Student: The target is a bacterial HicB-like antitoxin protein: MTKSYTYRTIIEPDGKFFHGYVPALSGCHTFGKTIAETKRHLKDAIEVYIESLIQEKKIIPSDASFESFETVSFPYPHKVYA

The starting binder is an antibody Fv: VH: EVQLVESGGGLVQPGGSLRLSCAASGFTISRYYIHWVRQAPGKGLEWIGEILLLSDWTNVHEKFKDRFTISVDKAKNSAYLQMNSLRAEDTAVYYCTRSPPGGPGALDFAVWGQGTLVTVSS VL: DIQLTQSPSSLSASVGDRVTITCRASESISSSGYNFLQWYQQKPGKAPKLLIYAASKLQSGVPSRFSGSGSGTDFTLTISSLQPEDFATYYCQQGGALKTFGQGTKLEIK

The predicted pose of the binder on its target:
């Protein structure tokens, strides 16, 4: 029987690269030349992270966070900041 | 015990080629980033590039891309730095070091080899 | 490329002194609350030794007199009370996609 772990991942532009990280796993970061490549690297980084925790007999964090996306609109000609 | 041991340094003429080796023991090399860092005599540290075989990832600094190639031989648990078209400015001690792709502890260069000297002289 | 400039390039100090070394990045090396800045100590003929990672986290086995701080582009390594074994060259290093180093700071005994 295989136990699965699910984590949110975030990928952000970083110059000519992309930076990927896992909010629920402190220090789990990677980089890639494209978003797709960074997603693959994040999966590998998560696997190594979890293996490290198992070997050290530490508690494996869960990701219980809730995400939502909200859209707001302003009358033209307002300047919108992200 | 986790160790990295560089070898293959020596005297080479300008325009020549040299292949450095980084033998890993105590861990599976393909599961870690392996980096090459050099240091010219009396100078600072200069990052050359990295490889993570697990992710099929290689990233070599633009300064070296045309002349230097990094590879890993999983069967020999070793990484390599192939250096071509060597110049006098490439004279340095060459180190290999590792970093994990993730982990709850230190993520960067905690384990280093002893270094191997490359001298490029006519 | 991100350039790291350390200040000072060299300094002399006495045992027991408090020493501060700075590292300035040409662009931010902080992302999502994580600082990609490490500090290393190097003695002649030896490989570098990791002291501080993530700008402020102390590597296992490193004495607590070493501390790091900063974010964005400005970072600091502090040694609160110098010991004889602390005389060495110190490097900052950014751990982003390209792993560049600062030029080094040589700390000498006065």
């Amino acid at each position: 029987m295989t136990k699965s772990y699910t984590y949110r991942t975030i990928i952000e532009p970083d110059g000519k690269f992309f930076h990927g990280y896992v909010p629920a796993l402190s220090g789990c970061h990677t980089f890639g030349k494209t978003i797709a490549e960074t997603k693959r690297h994040l999966k590998d980084a998560i696997e190594v992270y979890i293996e490290s925790l198992i070997q050290e007999k530490k508690i494996i964090p869960s990701d219980a966070s809730f995400e939502s996306f909200e859209t707001v609109s302003f009358p033209y000609p307002h300047k919108v900041y992200a | 015990e986790v160790q990295l041991v560089e070898s293959g340094g020596g005297l080479v003429q300008p325009g020549g080629s040299l292949r450095l080796s980084c033998a890993a023991s105590g861990f599976t090399i393909s599961r870690y980033y392996i980096h090459w860092v050099r240091q010219a005599p009396g100078k600072g540290l200069e990052w050359i590039g990295e490889i993570l075989l697990l992710s099929d990832w290689t990233n070599v600094h633009e300064k070296f891309k045309d002349r230097f190639t990094i590879s890993v031989d999983k069967a020999k648990n070793s990484a390599y730095l192939q250096m071509n078209s060597l110049r006098a400015e490439d004279t340095a001690v060459y180190y290999c070091t590792r970093s994990p792709p993730g982990g709850p502890g230190a993520l960067d260069f905690a384990v280093w080899g002893q270094g191997t000297l490359v001298t490029v002289s006519s | 490329d991100i350039q790291l400039t350390q200040s000072p390039s060299s300094l002399s100090a006495s045992v027991g002194d408090r020493v501060t070394i700075t590292c300035r990045a040409s662009e931010s090396i902080s992302s999502s609350g994580y600082n990609f800045l490490q500090w290393y100590q190097q003695k002649p003929g030896k490989a570098p030794k990791l002291l501080i990672y993530a700008a402020s986290k102390l590597q296992s086995g490193v004495p607590s007199r070493f501390s790091g701080s900063g974010s964005g582009t400005d970072f600091t390594l502090t040694i609160s009370s110098l010991q004889p074994e602390d005389f060495a060259t110190y490097y900052c290093q950014q751990g982003g996609a390209l792993k560049t180093f600062g030029q080094g700071t040589k700390l000498e005994i006065k």

What is the site like?

Tutor: The target's strands present the rings of Phe17, His19, Tyr21, His29 and Phe31. A helical stretch offers polar His41, Asp44 and Glu51 alongside nonpolar Ala45 and Val48. Numbering runs sequentially along each chain, not by an antibody scheme. All structures and outcomes here are computed rather than measured, and the starting design has no reliable placement on the target.

Student: The first trial changes heavy-chain Pro101 to Phe and light-chain Gly96 to Ser. Does the binder attach better?

Tutor: Yes, it is predicted to attach better, and this becomes the working design. A defined complex emerges, with heavy-chain Phe101 against the target's Asp44, Ala45 and Val48, and light-chain Ser96 grazing target Asp14 and Phe31. A ring plausibly suits that partly nonpolar helix, but neither edit is tested alone.

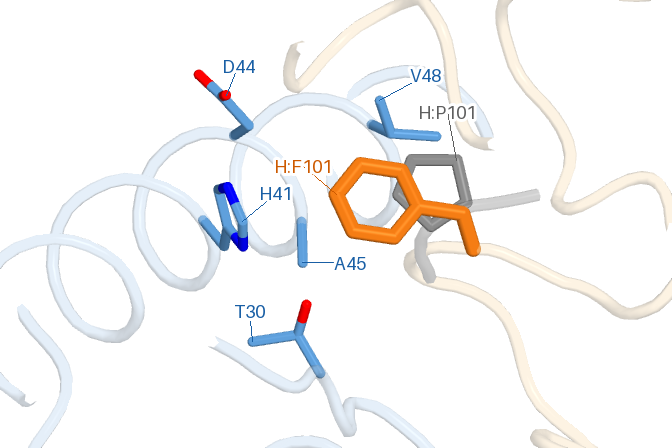
Heavy-chain Pro101 to Phe near target Asp44, Ala45 and Val48, with the old side chain gray, the new one orange and target residues blue. Dashes in these pictures mark polar contacts in a single prediction; the description keeps to bonds found in a majority of the models.

Student: Is light-chain Phe36 to Leu an improvement?

Tutor: Yes, a predicted improvement, and it is kept. Leucine retains target His19 but gives up His29. Meanwhile heavy-chain Leu107 meets target His29, and light-chain Ser31 and Tyr34 reach target Tyr21 and Gly27, respectively. The smaller side chain may let its neighbours settle closer.

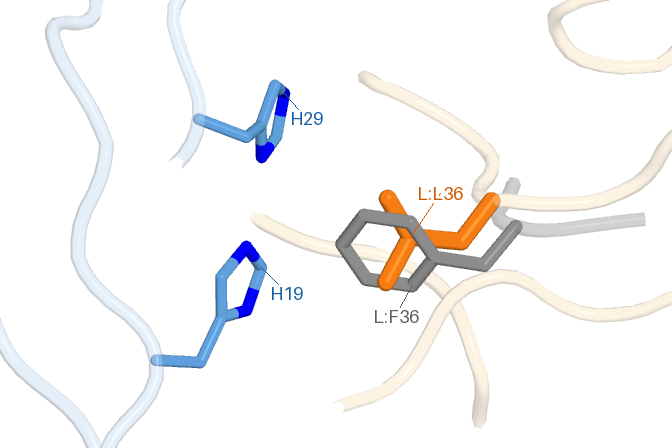
Light-chain Phe36 to Leu beside target His19 and His29.

Student: Do heavy-chain Ile29 to Val and Asp108 to Glu, with light-chain Lys57 to Asn, strengthen, weaken or preserve binding?

Tutor: They strengthen it, by this estimate, and all carry forward. Neither heavy-chain position has a lasting target contact, and light-chain position 57 loses a faint one with target Ser26. Light-chain Leu36 picks up target His29, but the contacts explain little.

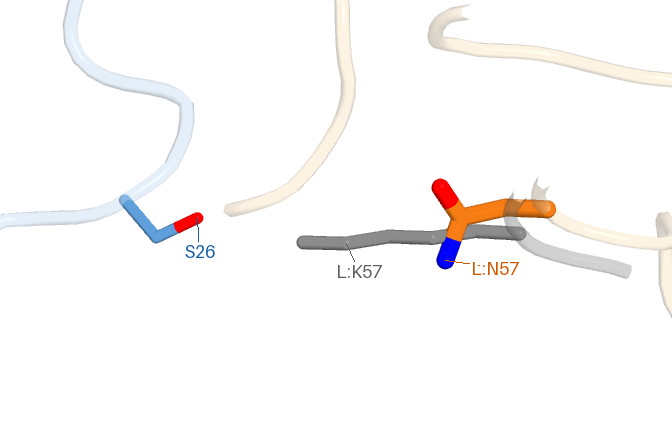
Light-chain Lys57 to Asn near target Ser26.

Student: Is binding better or worse with heavy-chain Gly102 to Lys and light-chain Leu98 to Gly?

Tutor: Far worse in the prediction, with no dependable placement, so both are dropped. Heavy-chain Gly102 normally shares a backbone hydrogen bond with target Tyr49, and light-chain Leu98 rests on target Phe17. Lysine may crowd that close approach, while glycine removes nonpolar cover from the ring.

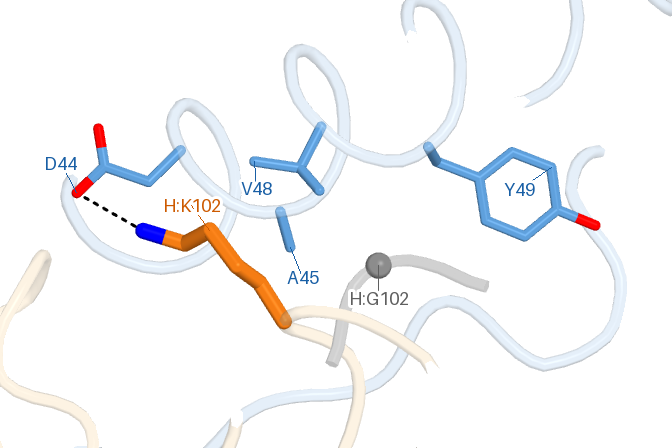
Heavy-chain Gly102 to Lys near target Val48 and Tyr49.

Student: After heavy-chain Phe101 to Leu and light-chain Tyr34 to Asp, does it attach better?

Tutor: No, it is expected to attach far less well. Leucine keeps target Ala45 and Val48 but loses Asp44. Aspartate forms hydrogen bonds with target Ser26, Gly27 and His29, yet the heavy-chain CDR3 loop loses contacts with target Tyr49, and light-chain Ser31 loses its bond to target Glu12. New hydrogen bonds apparently fail to offset the wider losses, and the working design stands.

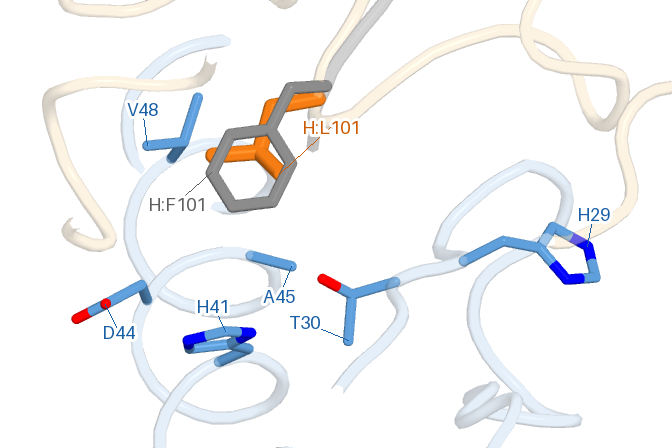
Heavy-chain Phe101 to Leu beside target Asp44, Ala45 and Val48.

Student: Do heavy-chain Ser30 to Gly, Leu52 to Phe and Leu54 to Pro make an improvement?

Tutor: No, a large predicted regression, and none is kept. Of the original residues, only heavy-chain Leu54 even brushes the target, at Asp44 and Val48. The variant finds no convincing placement. Glycine and proline alter backbone freedom, so loop shape might matter, but the contacts give no clear cause.

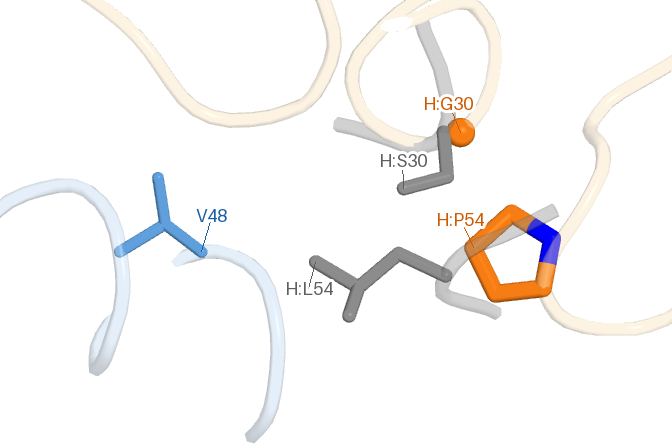
Heavy-chain Leu54 to Pro and Ser30 to Gly, with target Val48.

Student: What is your estimate for heavy-chain Asn59 to Gly and Gly103 to Ser, plus light-chain Leu98 to Gln?

Tutor: Computed binding weakens, so they are set aside. Heavy-chain position 59 leaves target Phe17, although the light-chain glutamine still lies against it. Heavy-chain Ser103 skims the same residues as glycine. Heavy-chain Trp57 also loses target Glu37, and light-chain Ser31 its bond to target Glu12. Several small losses may add up.

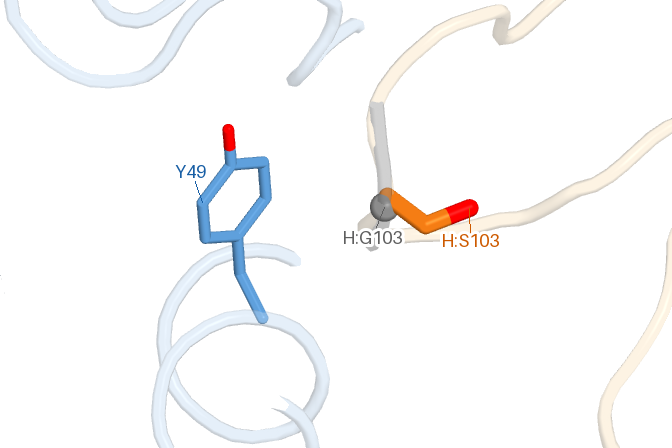
Heavy-chain Gly103 to Ser near target Tyr49.

Student: Does it bind better or worse with heavy-chain Thr28 to Asp, Leu52 to Phe, Leu54 to Pro and Ser99 to Gly?

Tutor: Better; predicted binding improves, and all four enter the working design. Heavy-chain position 52, previously without a stable contact, now covers target Ala45 and Val48, and the proline also meets Val48. Both suit that nonpolar patch. Heavy-chain Phe101 shifts from target Asp44 and Ala45 to Glu56, while heavy-chain Ala106 gains target His29 and Phe31.

The new aspartate and glycine make no lasting target contact. Still, the same phenylalanine and proline fare badly alongside heavy-chain Ser30 to Gly, suggesting that residues outside the interface influence their fit.

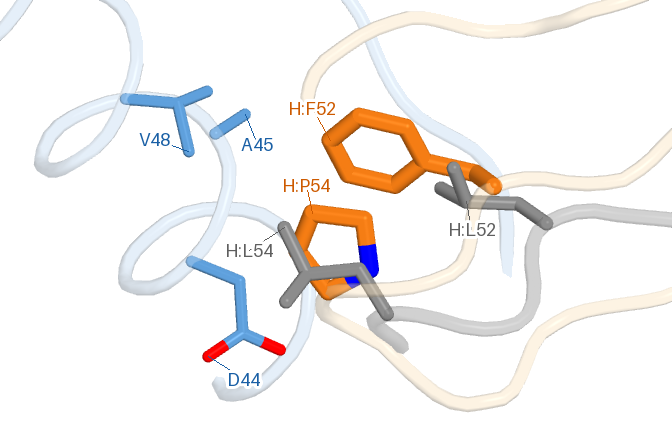
Heavy-chain Leu54 to Pro and Leu52 to Phe beside target Asp44, Ala45 and Val48.

Student: Does it attach better after heavy-chain Tyr33 to His and Asn59 to Tyr, with light-chain Ser96 to Gly?

Tutor: No, modelled attachment is far poorer, and the edits are discarded. Heavy-chain Tyr33 hydrogen-bonds to target Thr30, whereas the shorter histidine only grazes it. The other edited positions keep their partners, but heavy-chain Trp57 and Phe101 lose target Phe31 and Glu56, respectively. The missing bond is one plausible contributor.

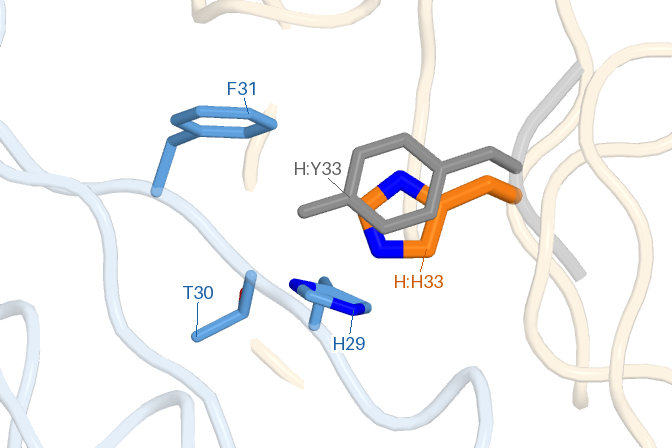
Heavy-chain Tyr33 to His near target His29, Thr30 and Phe31.

Student: Is heavy-chain Leu107 to Gly with light-chain Ser32 to Gly an improvement?

Tutor: No, a predicted regression, so neither stays. The leucine lies against target His29 and Phe31, and glycine has no side chain to replace it. Light-chain position 32 remains marginal. Gains elsewhere, including a backbone hydrogen bond between heavy-chain Gly105 and target His29, seem insufficient to compensate.

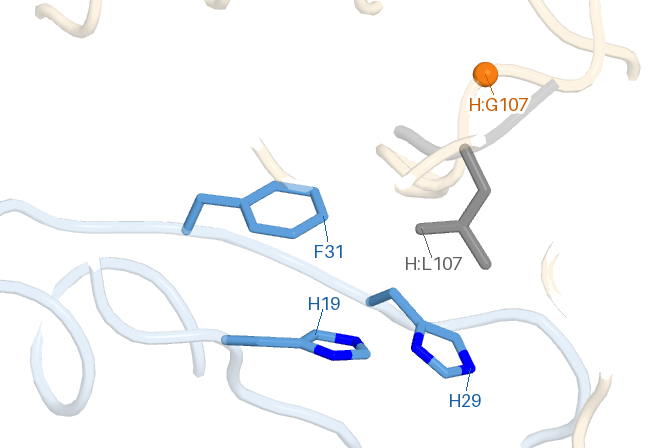
Heavy-chain Leu107 to Gly beside target His19, His29 and Phe31.

Student: Would heavy-chain Gly99 to Pro and Leu107 to Ile strengthen, weaken or preserve binding?

Tutor: Weaken it, by this estimate, leaving the working design unchanged. Isoleucine keeps target His29 and Phe31, and heavy-chain position 99 stays off the interface. Heavy-chain Ala106 loses target His29 as heavy-chain Pro104 gains target Tyr49. Proline's rigidity or isoleucine's branching may reshape the loop.

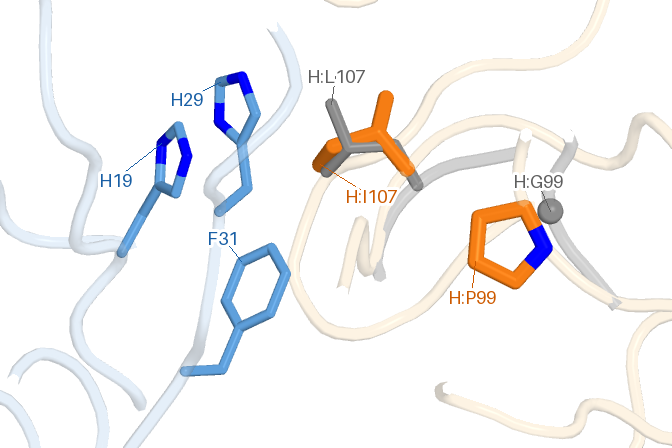
Heavy-chain Leu107 to Ile and Gly99 to Pro, with target His19, His29 and Phe31.

Student: Take heavy-chain Tyr32 to Lys, Glu50 to Tyr and Ser55 to Tyr, plus light-chain Ser96 to Tyr. Better or worse?

Tutor: Far worse; predicted binding drops, no reliable complex forms, and nothing is kept. Heavy-chain Ser55 ordinarily sits against target His41 and hydrogen-bonds to Asp44, while the other three touch only lightly. Three added tyrosines may be too bulky, though no single edit can be blamed.

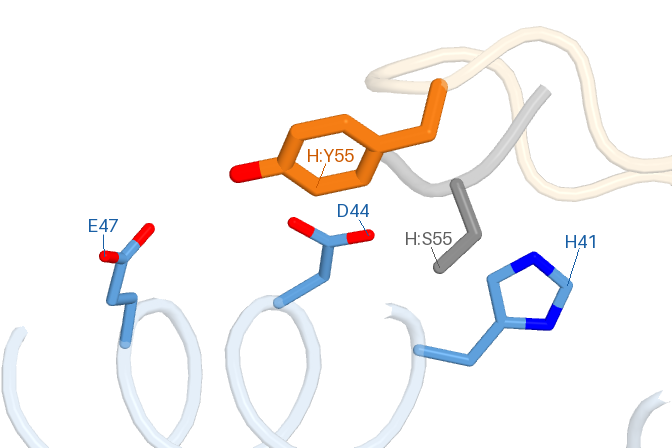
Heavy-chain Ser55 to Tyr, overlaid on the working design's pose, near target His41, Asp44 and Glu47.

Student: Does heavy-chain Pro54 to Leu alone make it attach better?

Tutor: No, it is predicted to attach about as before, so proline stays. Leucine trades target Val48 for Asp44, and heavy-chain Tyr33 gains a hydrogen bond to the backbone of target Phe31. Proline therefore seems unnecessary for the earlier four-edit gain.

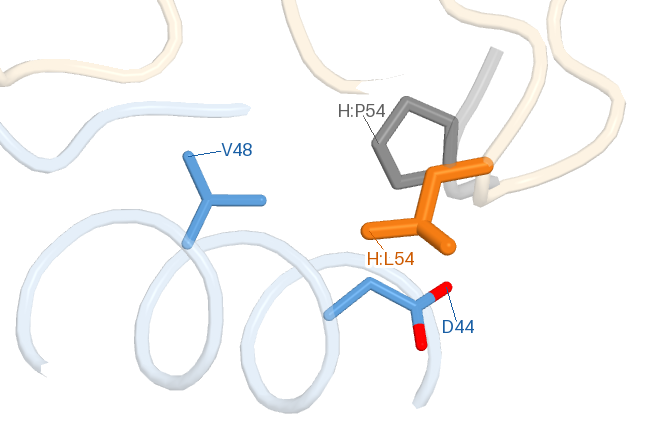
Heavy-chain Pro54 to Leu beside target Asp44 and Val48.

Student: Are heavy-chain Arg31 to Leu and Ser55 to Phe, with light-chain Leu36 to Glu and Lys99 to Trp, an improvement?

Tutor: No, a large computed regression without a trustworthy placement, so all are dropped. The arginine forms a salt bridge with target Glu51 and a hydrogen bond to the backbone of target Val48. Leucine's side chain can do neither, and phenylalanine cannot replace serine's bond to target Asp44. The light-chain edits add charge or bulk near target His19 and Phe31, which could also hurt.

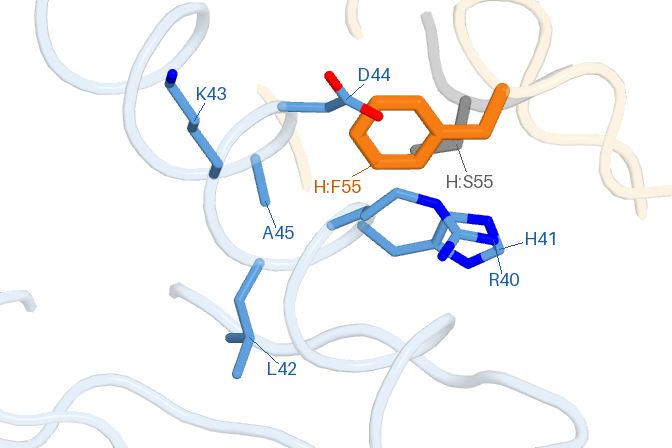
Heavy-chain Ser55 to Phe, overlaid on the working design's pose, near target His41 and Asp44.

Student: How do you estimate heavy-chain Pro104 to Asp and Leu107 to Phe affect binding?

Tutor: They weaken it in the prediction, and neither is adopted. Proline contacts target Cys28 and Ala45, whereas aspartate meets Gly27 and Tyr49. Phenylalanine keeps target His29 but loses Phe31. A charge may suit proline's nonpolar niche poorly, or the ring may fit awkwardly, despite added helix contacts elsewhere.

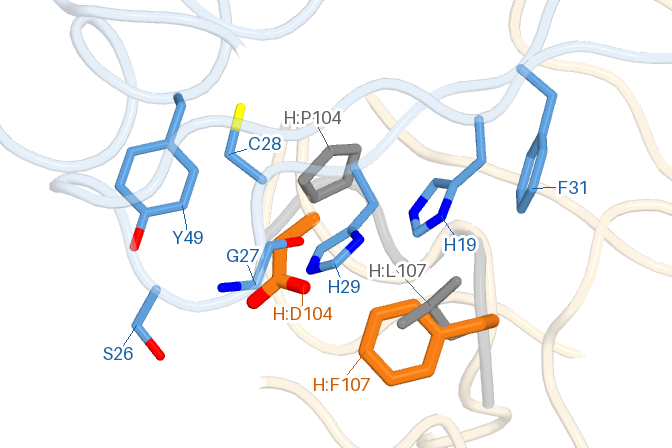
Heavy-chain Pro104 to Asp and Leu107 to Phe near target Cys28, His29, Phe31 and Tyr49.

Student: Is binding better or worse with heavy-chain Phe52 to Pro, plus light-chain Gly33 to Arg and Leu36 to Phe?

Tutor: Far worse as modelled, with no settled placement, so the working design holds. Proline removes the ring covering target Ala45 and Val48, arginine adds bulk where glycine skims target Tyr21, and the third edit reverses an earlier gain near target His19. Any could contribute.

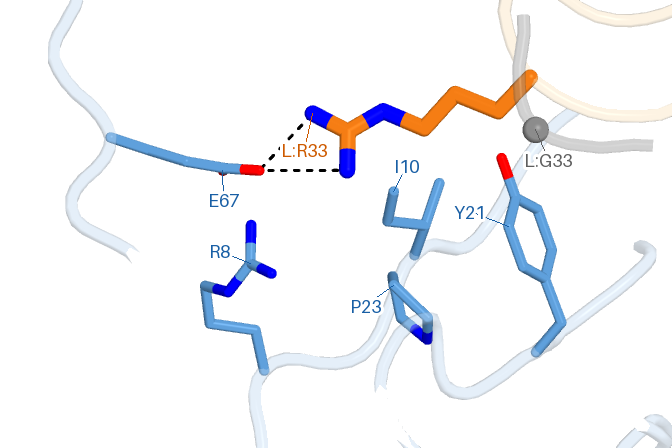
Light-chain Gly33 to Arg near target Arg8, Tyr21 and Pro23.

Student: Does it attach better after heavy-chain Ser55 to Ala?

Tutor: No, it is predicted to attach less well, so serine stays. Alanine still touches target His41 and Asp44, and its backbone bonds to His41, but the hydrogen bond to Asp44 disappears. This lone edit suggests that the hydroxyl matters beyond small size.

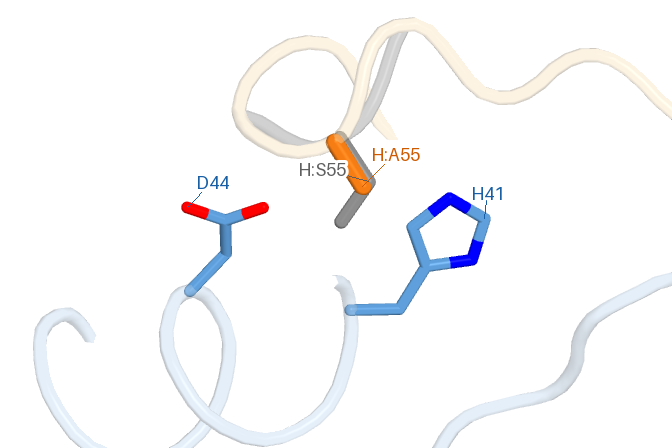
Heavy-chain Ser55 to Ala beside target His41 and Asp44.

Student: Is heavy-chain Trp57 to Leu an improvement?

Tutor: No, a large predicted regression, and tryptophan remains. Its broad ring spans target Phe17, Phe31, Gly32, Lys33 and His41, while leucine reaches only His41. Heavy-chain Asn59 also loses target Phe17. Leucine appears too small to bridge strands and helix.

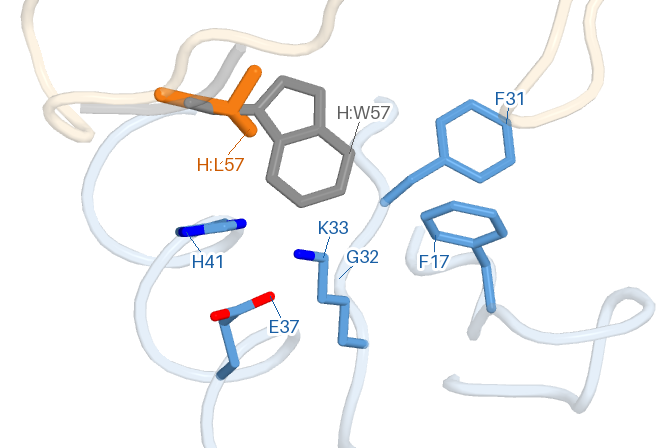
Heavy-chain Trp57 to Leu near target Phe17, Phe31, Lys33 and His41.

Student: Which design is best overall?

Tutor: The working design from the eighth trial, with a confidently modelled interface and far better predicted binding than the start. It carries heavy-chain Asp28, Val29, Phe52, Pro54, Gly99, Phe101 and Glu108, and light-chain Leu36, Asn57 and Ser96.

Its sequence is: VH: EVQLVESGGGLVQPGGSLRLSCAASGFDVSRYYIHWVRQAPGKGLEWIGEIFLPSDWTNVHEKFKDRFTISVDKAKNSAYLQMNSLRAEDTAVYYCTRGPFGGPGALEFAVWGQGTLVTVSS VL: DIQLTQSPSSLSASVGDRVTITCRASESISSSGYNLLQWYQQKPGKAPKLLIYAASNLQSGVPSRFSGSGSGTDFTLTISSLQPEDFATYYCQQGSALKTFGQGTKLEIK

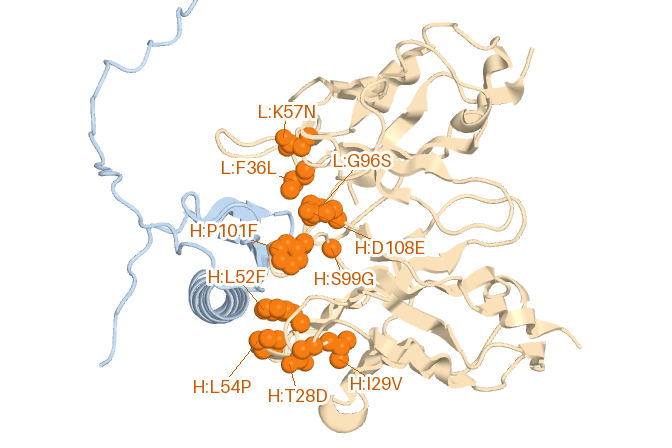
The final complex, with the target pale blue, the binder pale orange and side chains that differ from the start as orange spheres.

Student: What does this target want from a binder?

Tutor: The single edits give the clearest lessons. The predictions favor a broad aromatic at heavy-chain 57 across the target's strands and helix, a small hydroxyl at heavy-chain 55 for target Asp44, and leucine over phenylalanine at light-chain 36. Heavy-chain 54 accepts proline or leucine.

With less certainty, they favor heavy-chain Phe52, Phe101 and Pro104 against the helix, heavy-chain Leu107 on target His29 and Phe31, and light-chain Leu98 on target Phe17. Polar partners complete the modelled interface: heavy-chain Arg31 for target Glu51, heavy-chain Tyr33 for target Thr30, and light-chain Ser31 and Tyr34 for target Glu12.

They disfavor shrinking heavy-chain Trp57 or removing the hydroxyl of heavy-chain Ser55. Combinations that replace heavy-chain Leu107, or put bulk at heavy-chain 55 or 102, also look best avoided.